# Side-chain edits at a nanobody interface with a Bacillus cereus group cytoplasmic protein

Target sequence: MTETIKWIPIEITYKGEQEVEEFKKTIELFNAKKKERASLVEKFKGIQMFMVKKMFDYNGLRDAKSNMALDVYINDYTKNCDVKDIWIMQESMKDLMNTKIDMKRLETEIDALQDKIIKHGWMRYL

Starting nanobody (VHH) sequence: QVQLVESGGGLVQAEGSLRLSCLVSGDIDIMYFMGWYRQAPGKQREFVARISNSGSTYYADSVRGRFTISKDNSKKTLYLQMGSLQPEDTAVYYCRLIDLDDYWGQGTQVTVSS

Structure prediction before any mutation:
Amino acid sequence: MTETIKWIPIEITYKGEQEVEEFKKTIELFNAKKKERASLVEKFKGIQMFMVKKMFDYNGLRDAKSNMALDVYINDYTKNCDVKDIWIMQESMKDLMNTKIDMKRLETEIDALQDKIIKHGWMRYL
Amino acid sequence: QVQLVESGGGLVQAEGSLRLSCLVSGDIDIMYFMGWYRQAPGKQREFVARISNSGSTYYADSVRGRFTISKDNSKKTLYLQMGSLQPEDTAVYYCRLIDLDDYWGQGTQVTVSS
């Protein structure tokens, strides 16, 4: 890594060029991860809506039955429905939990990238 | 509107193989499940196989090890690879999409001769 002696602005030091390139990569990754997290937030809401809809469908068949906690609902659903429908709710809960884990991981990665930009003073390039 | 179109049914000899396809058209929500069901003459419709959004599979005991459910999200197509077919597998096979609403295909006939 070598600086030029001529101090030509467009022929900046090799070190300075590396820093600009590292910033470009960092901001691209930051923006990509924010977009990915936003997509996961929408996925999380979709899974919730699906599970709520299936709970309402069951309650519609049981006009006199009050709403229940999700785990109680799953147990009652088992008595009145096919075993494979329980599997659907179980898989939906797994997807919900996994989506939340991925959202938290991305949140941590986004924070780290933001901290890197701040620590290097790269905000001036925004 | 969501529509399901099955294909790939037909007549096959015992111990033979068939591959069923189910093409999904229309808008699909972010979260869905798909499956295959079948109805033999004079019997109630029964579960065959199901695949989750993440790709997890679940099979009826009568078909486990012989049938394989799969999907291709880019082609919006669900598959059922049926092997070691027996006469008791003779039925109309239905594709099902389990979304906010339930959707069923028209069915495709599978006939296994002895």

The target was a cytoplasmic protein from the Bacillus cereus group. Its helical site had a hydrophobic centre (I47, F50, W87, I88) bordered by charged residues, including K43, K53, K54, K84, E91 and D95. The nanobody's CDR1 reached into the centre, CDR2 lay along target K84 to E91, and CDR3 met target M49 to K54. Numbering is sequential along each chain and follows no antibody scheme.

All structures and changes in binding were computed, and none was checked by experiment. In each step, a script applied edits to the template, the best design so far.

## The CDR2 face and the flanking loops

Step 1, I51Y+S52V+S56I in CDR2, was predicted to diminish binding greatly. In the template, S52 lay against target W87 and E91, S56 hydrogen-bonded to E91, and I51 only grazed W87. The variant could not be placed reliably, but its valine and isoleucine had no hydroxyl to offer the glutamate.

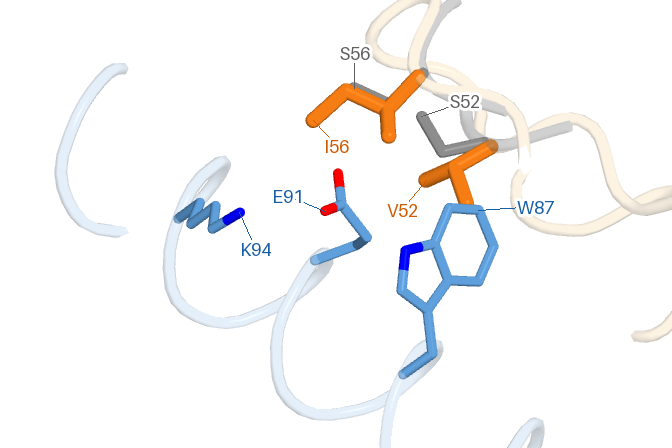
S52V+S56I laid onto the template's pose, with old side chains gray, new ones orange and target W87, E91 and K94 blue. These views use one predicted model apiece and draw its polar contacts as dashes; only those that persist from model to model count as bonds in the text.

With I30E+L100Y in step 2, the modelled interaction got weaker. I30 in CDR1 had touched target E42 and K43, and L100 in CDR3 target M49 and K53. No dependable pose emerged, so repulsion between the new glutamate and target E42 remained a conjecture.

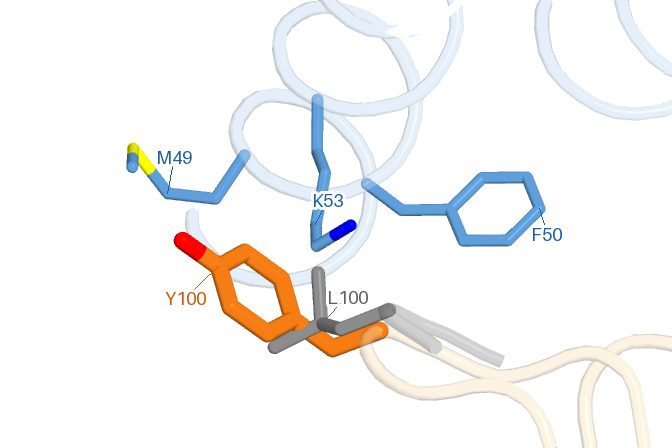
L100Y beside target M49, F50 and K53.

Step 3 combined F33Y+R50H+S52N+L100N, and predicted binding fell sharply. F33 in CDR1 had sat among target F50, W87, I88 and E91, while R50 in CDR2 hydrogen-bonded to the target K84 backbone. The new geometry was uncertain, but added polarity may have suited this largely hydrophobic surface poorly.

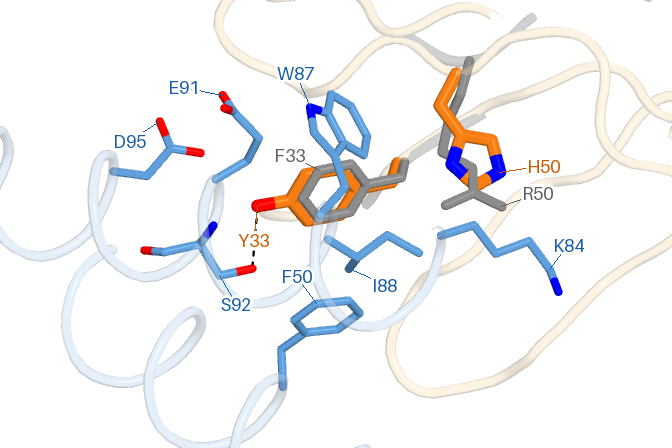
F33Y+R50H with target F50, K84, W87, I88 and E91.

S54Y+Y58I+L100M+D101E, in step 4, left predicted binding about the same and was not kept. Y54 gained hydrogen bonds to target E91, M100 reached target F50, and E101 formed a salt bridge with target K53. However, position 58 lost target K84 and I30 lost target E42, so gains and losses may have cancelled.

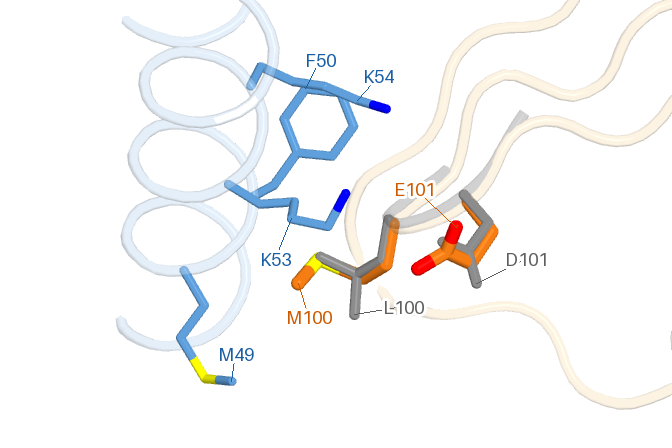
L100M+D101E near target M49, F50, K53 and K54.

In step 5, F33L+S54V+L100F was predicted to diminish binding. S54 had been marginal, whereas F33 and L100 both rested on the target. Leucine may have filled the central space less well than phenylalanine, although no trustworthy pose was available to show it.

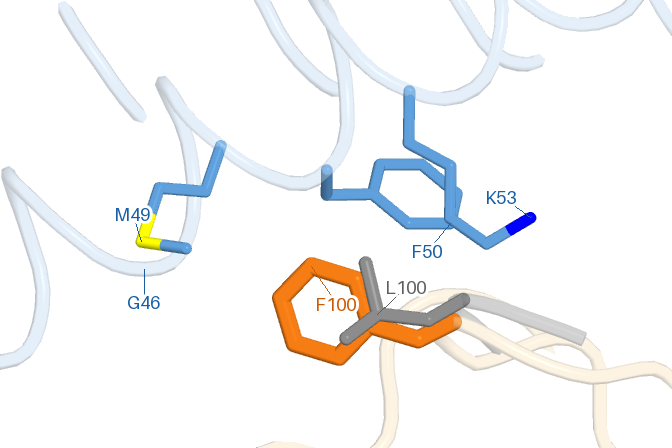
L100F alongside target G46, M49, F50 and K53.

## The hydrophobic centre and its borders

Step 6 introduced I30V+R50Y+S54G+D99S; the modelled interaction got stronger, and this design became the template. Y50 gave up arginine's hydrogen bond but still lay against target K84, W87 and I88. Plausibly, a neutral ring suited that patch better than a positive charge beside lysine, though the edit was not isolated. V30 exchanged target E42 for G46, G54 made no lasting contact, and S99 kept a backbone hydrogen bond with target K54.

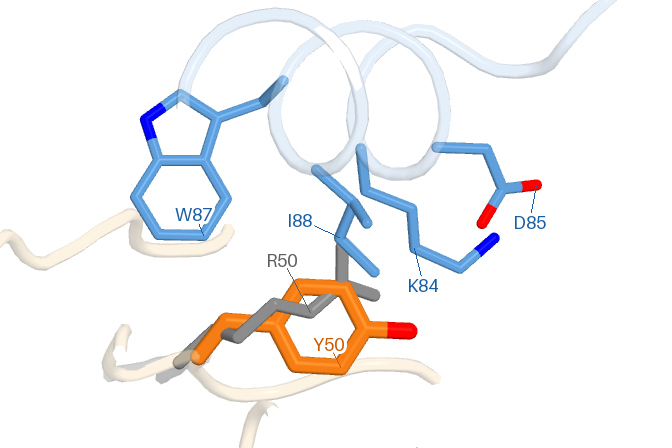
R50Y with target K84, D85, W87 and I88.

F33V+D101Q weakened the modelled interaction in step 7. V33 retained target I88 but lost F50, W87 and E91, and the S99 backbone bond disappeared. Position 101 had no stable contact before or after, making the missing ring the likelier cause.

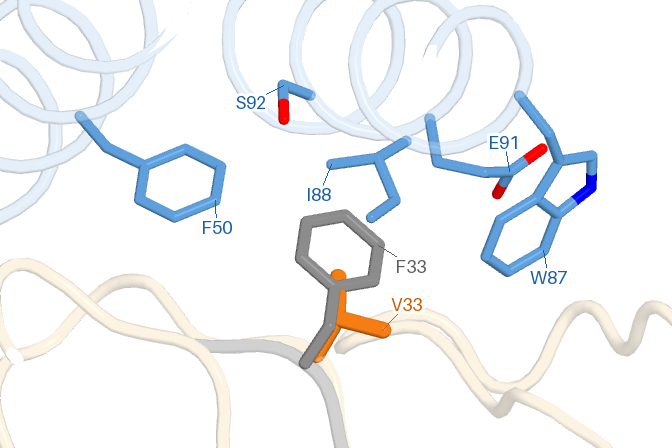
F33V among target F50, W87, I88 and E91.

Step 8, V30I+M31W in CDR1, was predicted to boost binding and was carried forward. W31 kept methionine's contacts with target I47, F50 and S92, extended to K43 and D95, and hydrogen-bonded to S92. An aromatic donor seemed to fit this boundary between nonpolar and polar surface. The restored I30, which regained target E42, may also have helped.

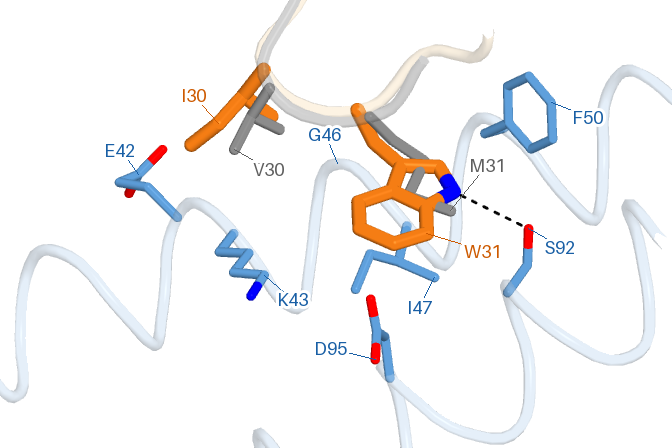
V30I+M31W facing target E42, K43, I47, F50, S92 and D95.

After F33L+Y50R+T57Q+Y58H in step 9, the modelled interaction was much weaker. F33, Y50 and Y58 had all bordered target W87, which T57 only brushed. The variant's placement was unresolved, but replacing those rings together probably disrupted the packing around the tryptophan.

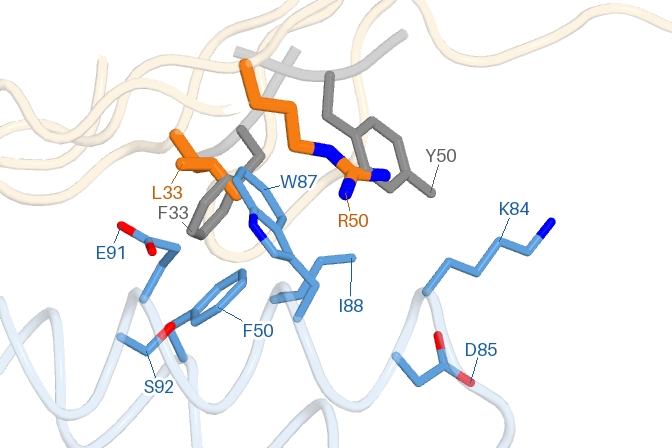
F33L+Y50R near target F50, K84, W87 and I88.

Step 10 made I98Y+S99L in CDR3 and was predicted to diminish binding severely. I98 had touched target F50, and S99 had made the backbone bond with target K54. Bulkier residues may have crowded the loop, but no reliable structure supported an explanation.

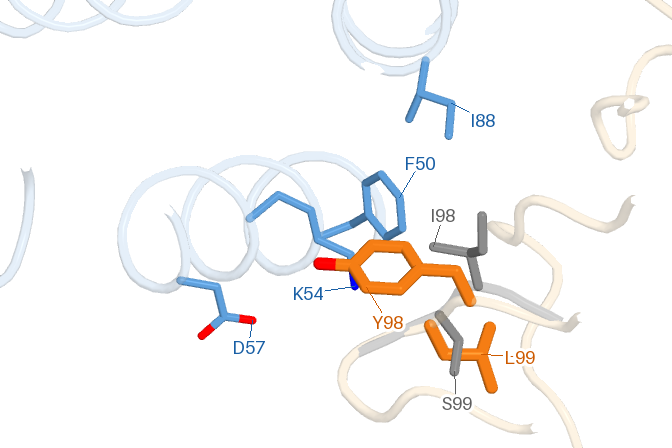
I98Y+S99L laid onto the template's pose, with target F50, K54, D57 and I88.

For F33W+I51S+S52N in step 11, predicted binding dropped steeply. The complex could not be modelled with confidence. Since I51 and S52 had hardly met the target in this template, an oversized ring in the space held by F33 was one possible cause.

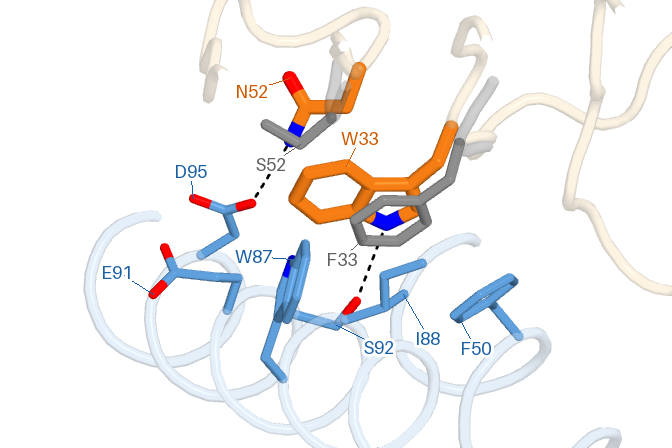
F33W+S52N beside target F50, W87, I88 and E91.

## The surfaces around target D95 and K84

Step 12, W31Y+N53E+Y58F, was predicted to boost binding and supplied the next template. Y31 stayed against target I47, F50, S92 and D95, now hydrogen-bonding to D95 instead of S92. E53 in CDR2 formed a salt bridge with target K43 where asparagine had made no stable contact, although it also approached the like-charged D95. F58 added target V83 to its K84 and W87 contacts. Any of these could have contributed.

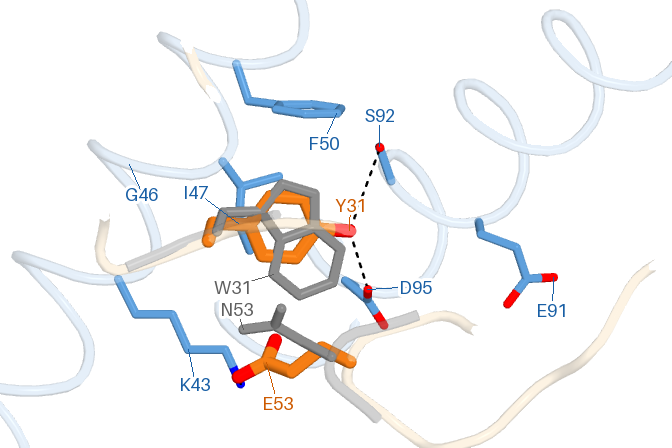
W31Y+N53E with target K43, I47, F50, S92 and D95.

The modelled interaction got weaker with Y31F+Y50R+F58Y in step 13. F31 preserved the packing but lacked the hydroxyl that had bonded to target D95. Y58 lost target V83, and framework Y37 lost target K84. R50 recovered its bond to the target K84 backbone, apparently without offsetting these losses.

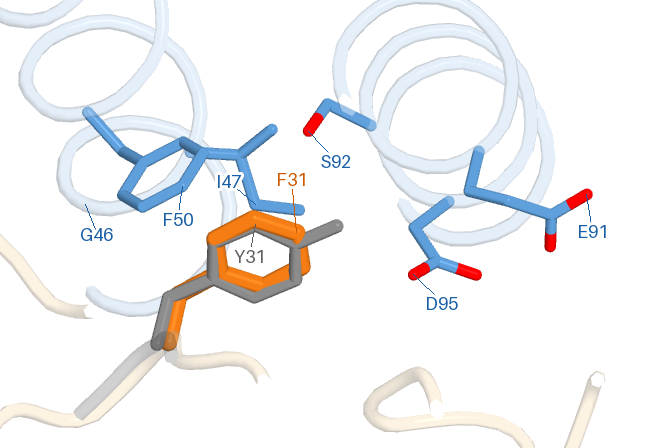
Y31F near target I47, F50, S92 and D95.

In step 14, F33Q+F58W+S99H was predicted to diminish binding greatly. W58 and H99 maintained their predecessors' contacts, while Q33 lost target W87 and E91 and gained a hydrogen bond to the target I88 backbone. Neither that bond nor a new salt bridge from binder D102 to target K54 seemed to replace aromatic packing.

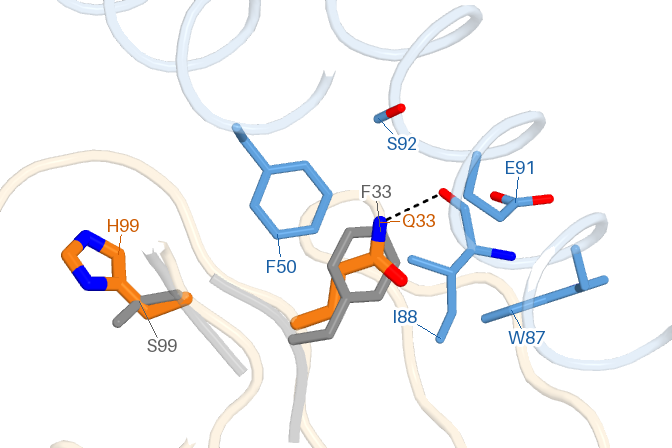
F33Q+S99H, shown with target F50, W87, I88 and E91.

Y31L+S56A made the modelled interaction far weaker in step 15. L31 still touched target I47 and F50 but no longer reached S92 or D95, and A56 could not hydrogen-bond to target E91. Losing the bonds to both acidic residues was the probable cause.

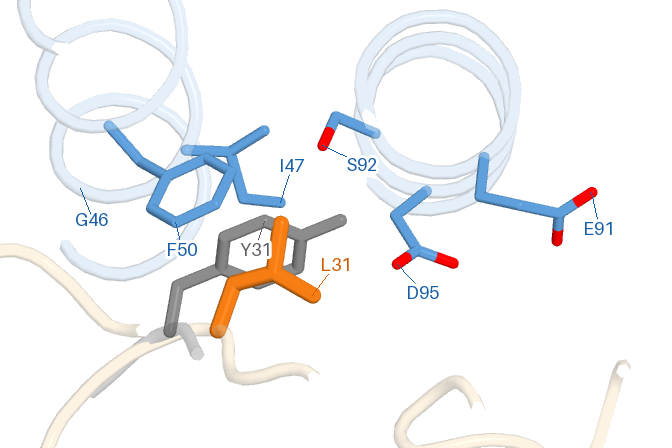
Y31L alongside target I47, F50, S92 and D95.

## The patch around target W87 and I88

Step 16 applied Y50F+I51R+S56D+S99L, with a large predicted loss of binding. Y50 had covered target K84, W87 and I88, and S56 had bonded to target E91. Aspartate would be expected to repel that glutamate, but without a credible pose the edits could not be disentangled.

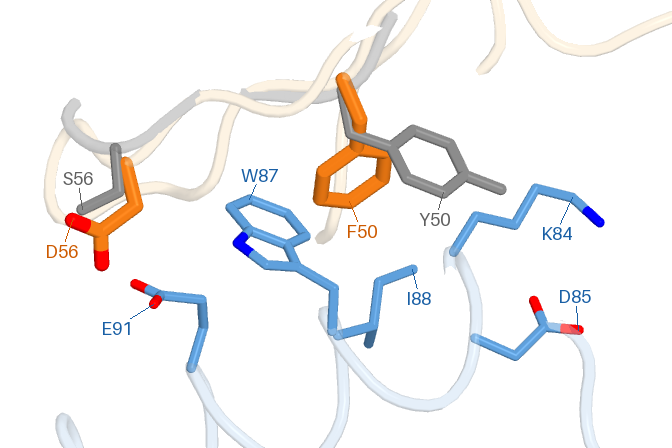
Y50F+S56D laid onto the template's pose, with target K84, W87, I88 and E91.

I30L+Y31G+Y50E, in step 17, was predicted to diminish binding sharply. L30 matched isoleucine's contacts, but G31 merely grazed target F50, and E50 retained only target W87, forming no salt bridge with K84. Removing both rings presumably left too much surface uncovered.

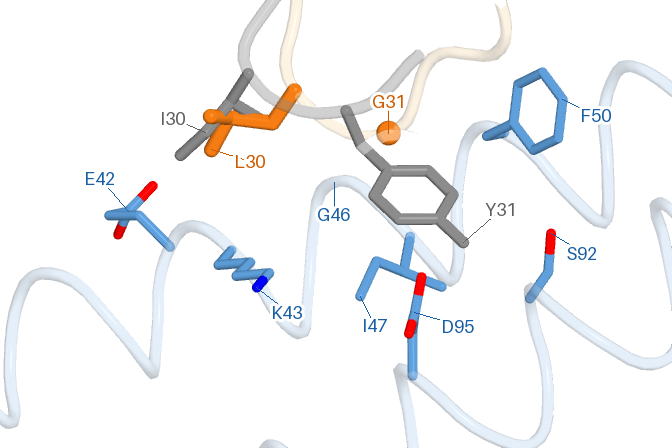
I30L+Y31G facing target E42, K43, I47, F50 and D95.

With I30R+Y50F+I51L+F58I in step 18, the modelled interaction got weaker. Binder R30, F50 and I58 lost target E42, I88 and K84 respectively, while L51 remained peripheral. Thinner packing across these positions may have accounted for the decline.

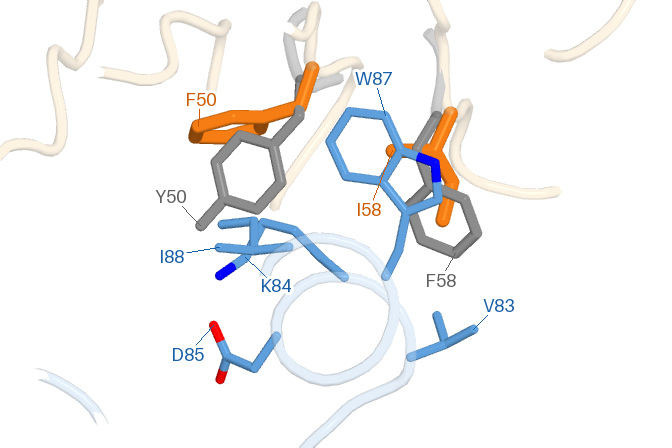
Y50F+F58I beside target V83, K84, W87 and I88.

Step 19, F33W+Y50W, weakened the modelled interaction greatly. W50 kept tyrosine's contacts, but W33 lost target W87; elsewhere, Y31 lost target S92 and Y37 lost target K84. The larger rings may have displaced neighbouring parts of the interface.

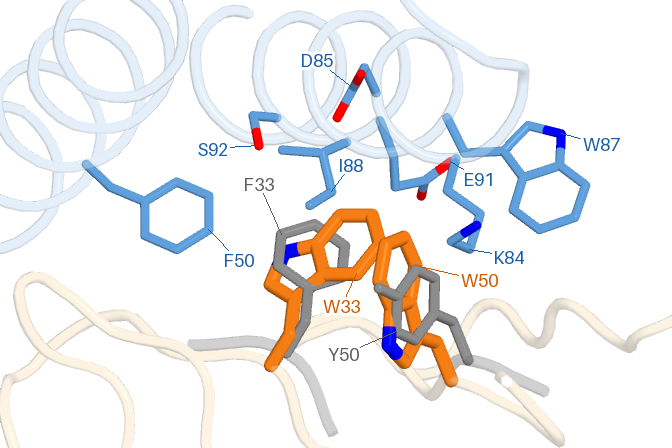
F33W+Y50W among target F50, K84, W87, I88 and E91.

## What the predictions favor at this site

The best design came from step 12 and carried M31Y+R50Y+N53E+S54G+Y58F+D99S relative to the start. Its predicted binding was far stronger than the starting nanobody's, with moderate confidence in the modelled interface.

Final sequence: QVQLVESGGGLVQAEGSLRLSCLVSGDIDIYYFMGWYRQAPGKQREFVAYISEGGSTFYADSVRGRFTISKDNSKKTLYLQMGSLQPEDTAVYYCRLISLDDYWGQGTQVTVSS

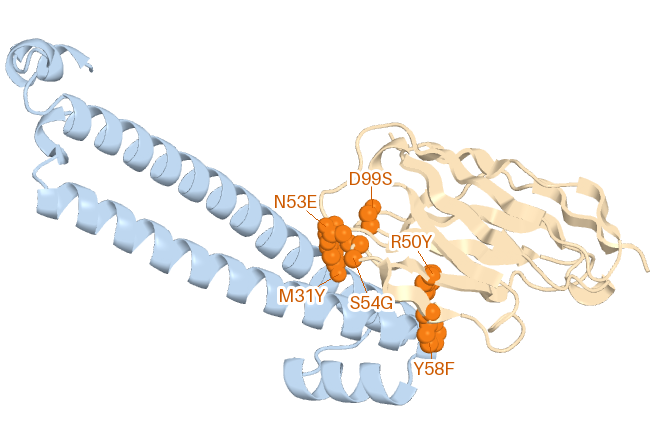
The whole final complex, with the target pale blue, the binder pale orange and side chains that differ from the start as orange spheres.

Because edits always came in groups, preferences at single positions are inferences. The predictions favored an aromatic core on the binder: phenylalanine at 33 against target F50, W87 and I88, tyrosine at 50 over target K84, W87 and I88, and phenylalanine at 58 beside target V83. Position 31 did best with a ring able to hydrogen-bond to target S92 or D95.

Around that core, the favored design had isoleucine at 30, glutamate at 53 for target K43, and a hydroxyl at 56 for target E91. In CDR3, it kept aliphatic I98 and L100 and the backbone bond from 99 to target K54.

The predictions argued against replacing F33 with anything smaller, larger or more polar, shrinking position 31, placing charge at 50, removing the hydroxyl at 56, or adding bulk at 98 and 99. Extra polar contacts at the rim did not appear to compensate for lost packing at the centre.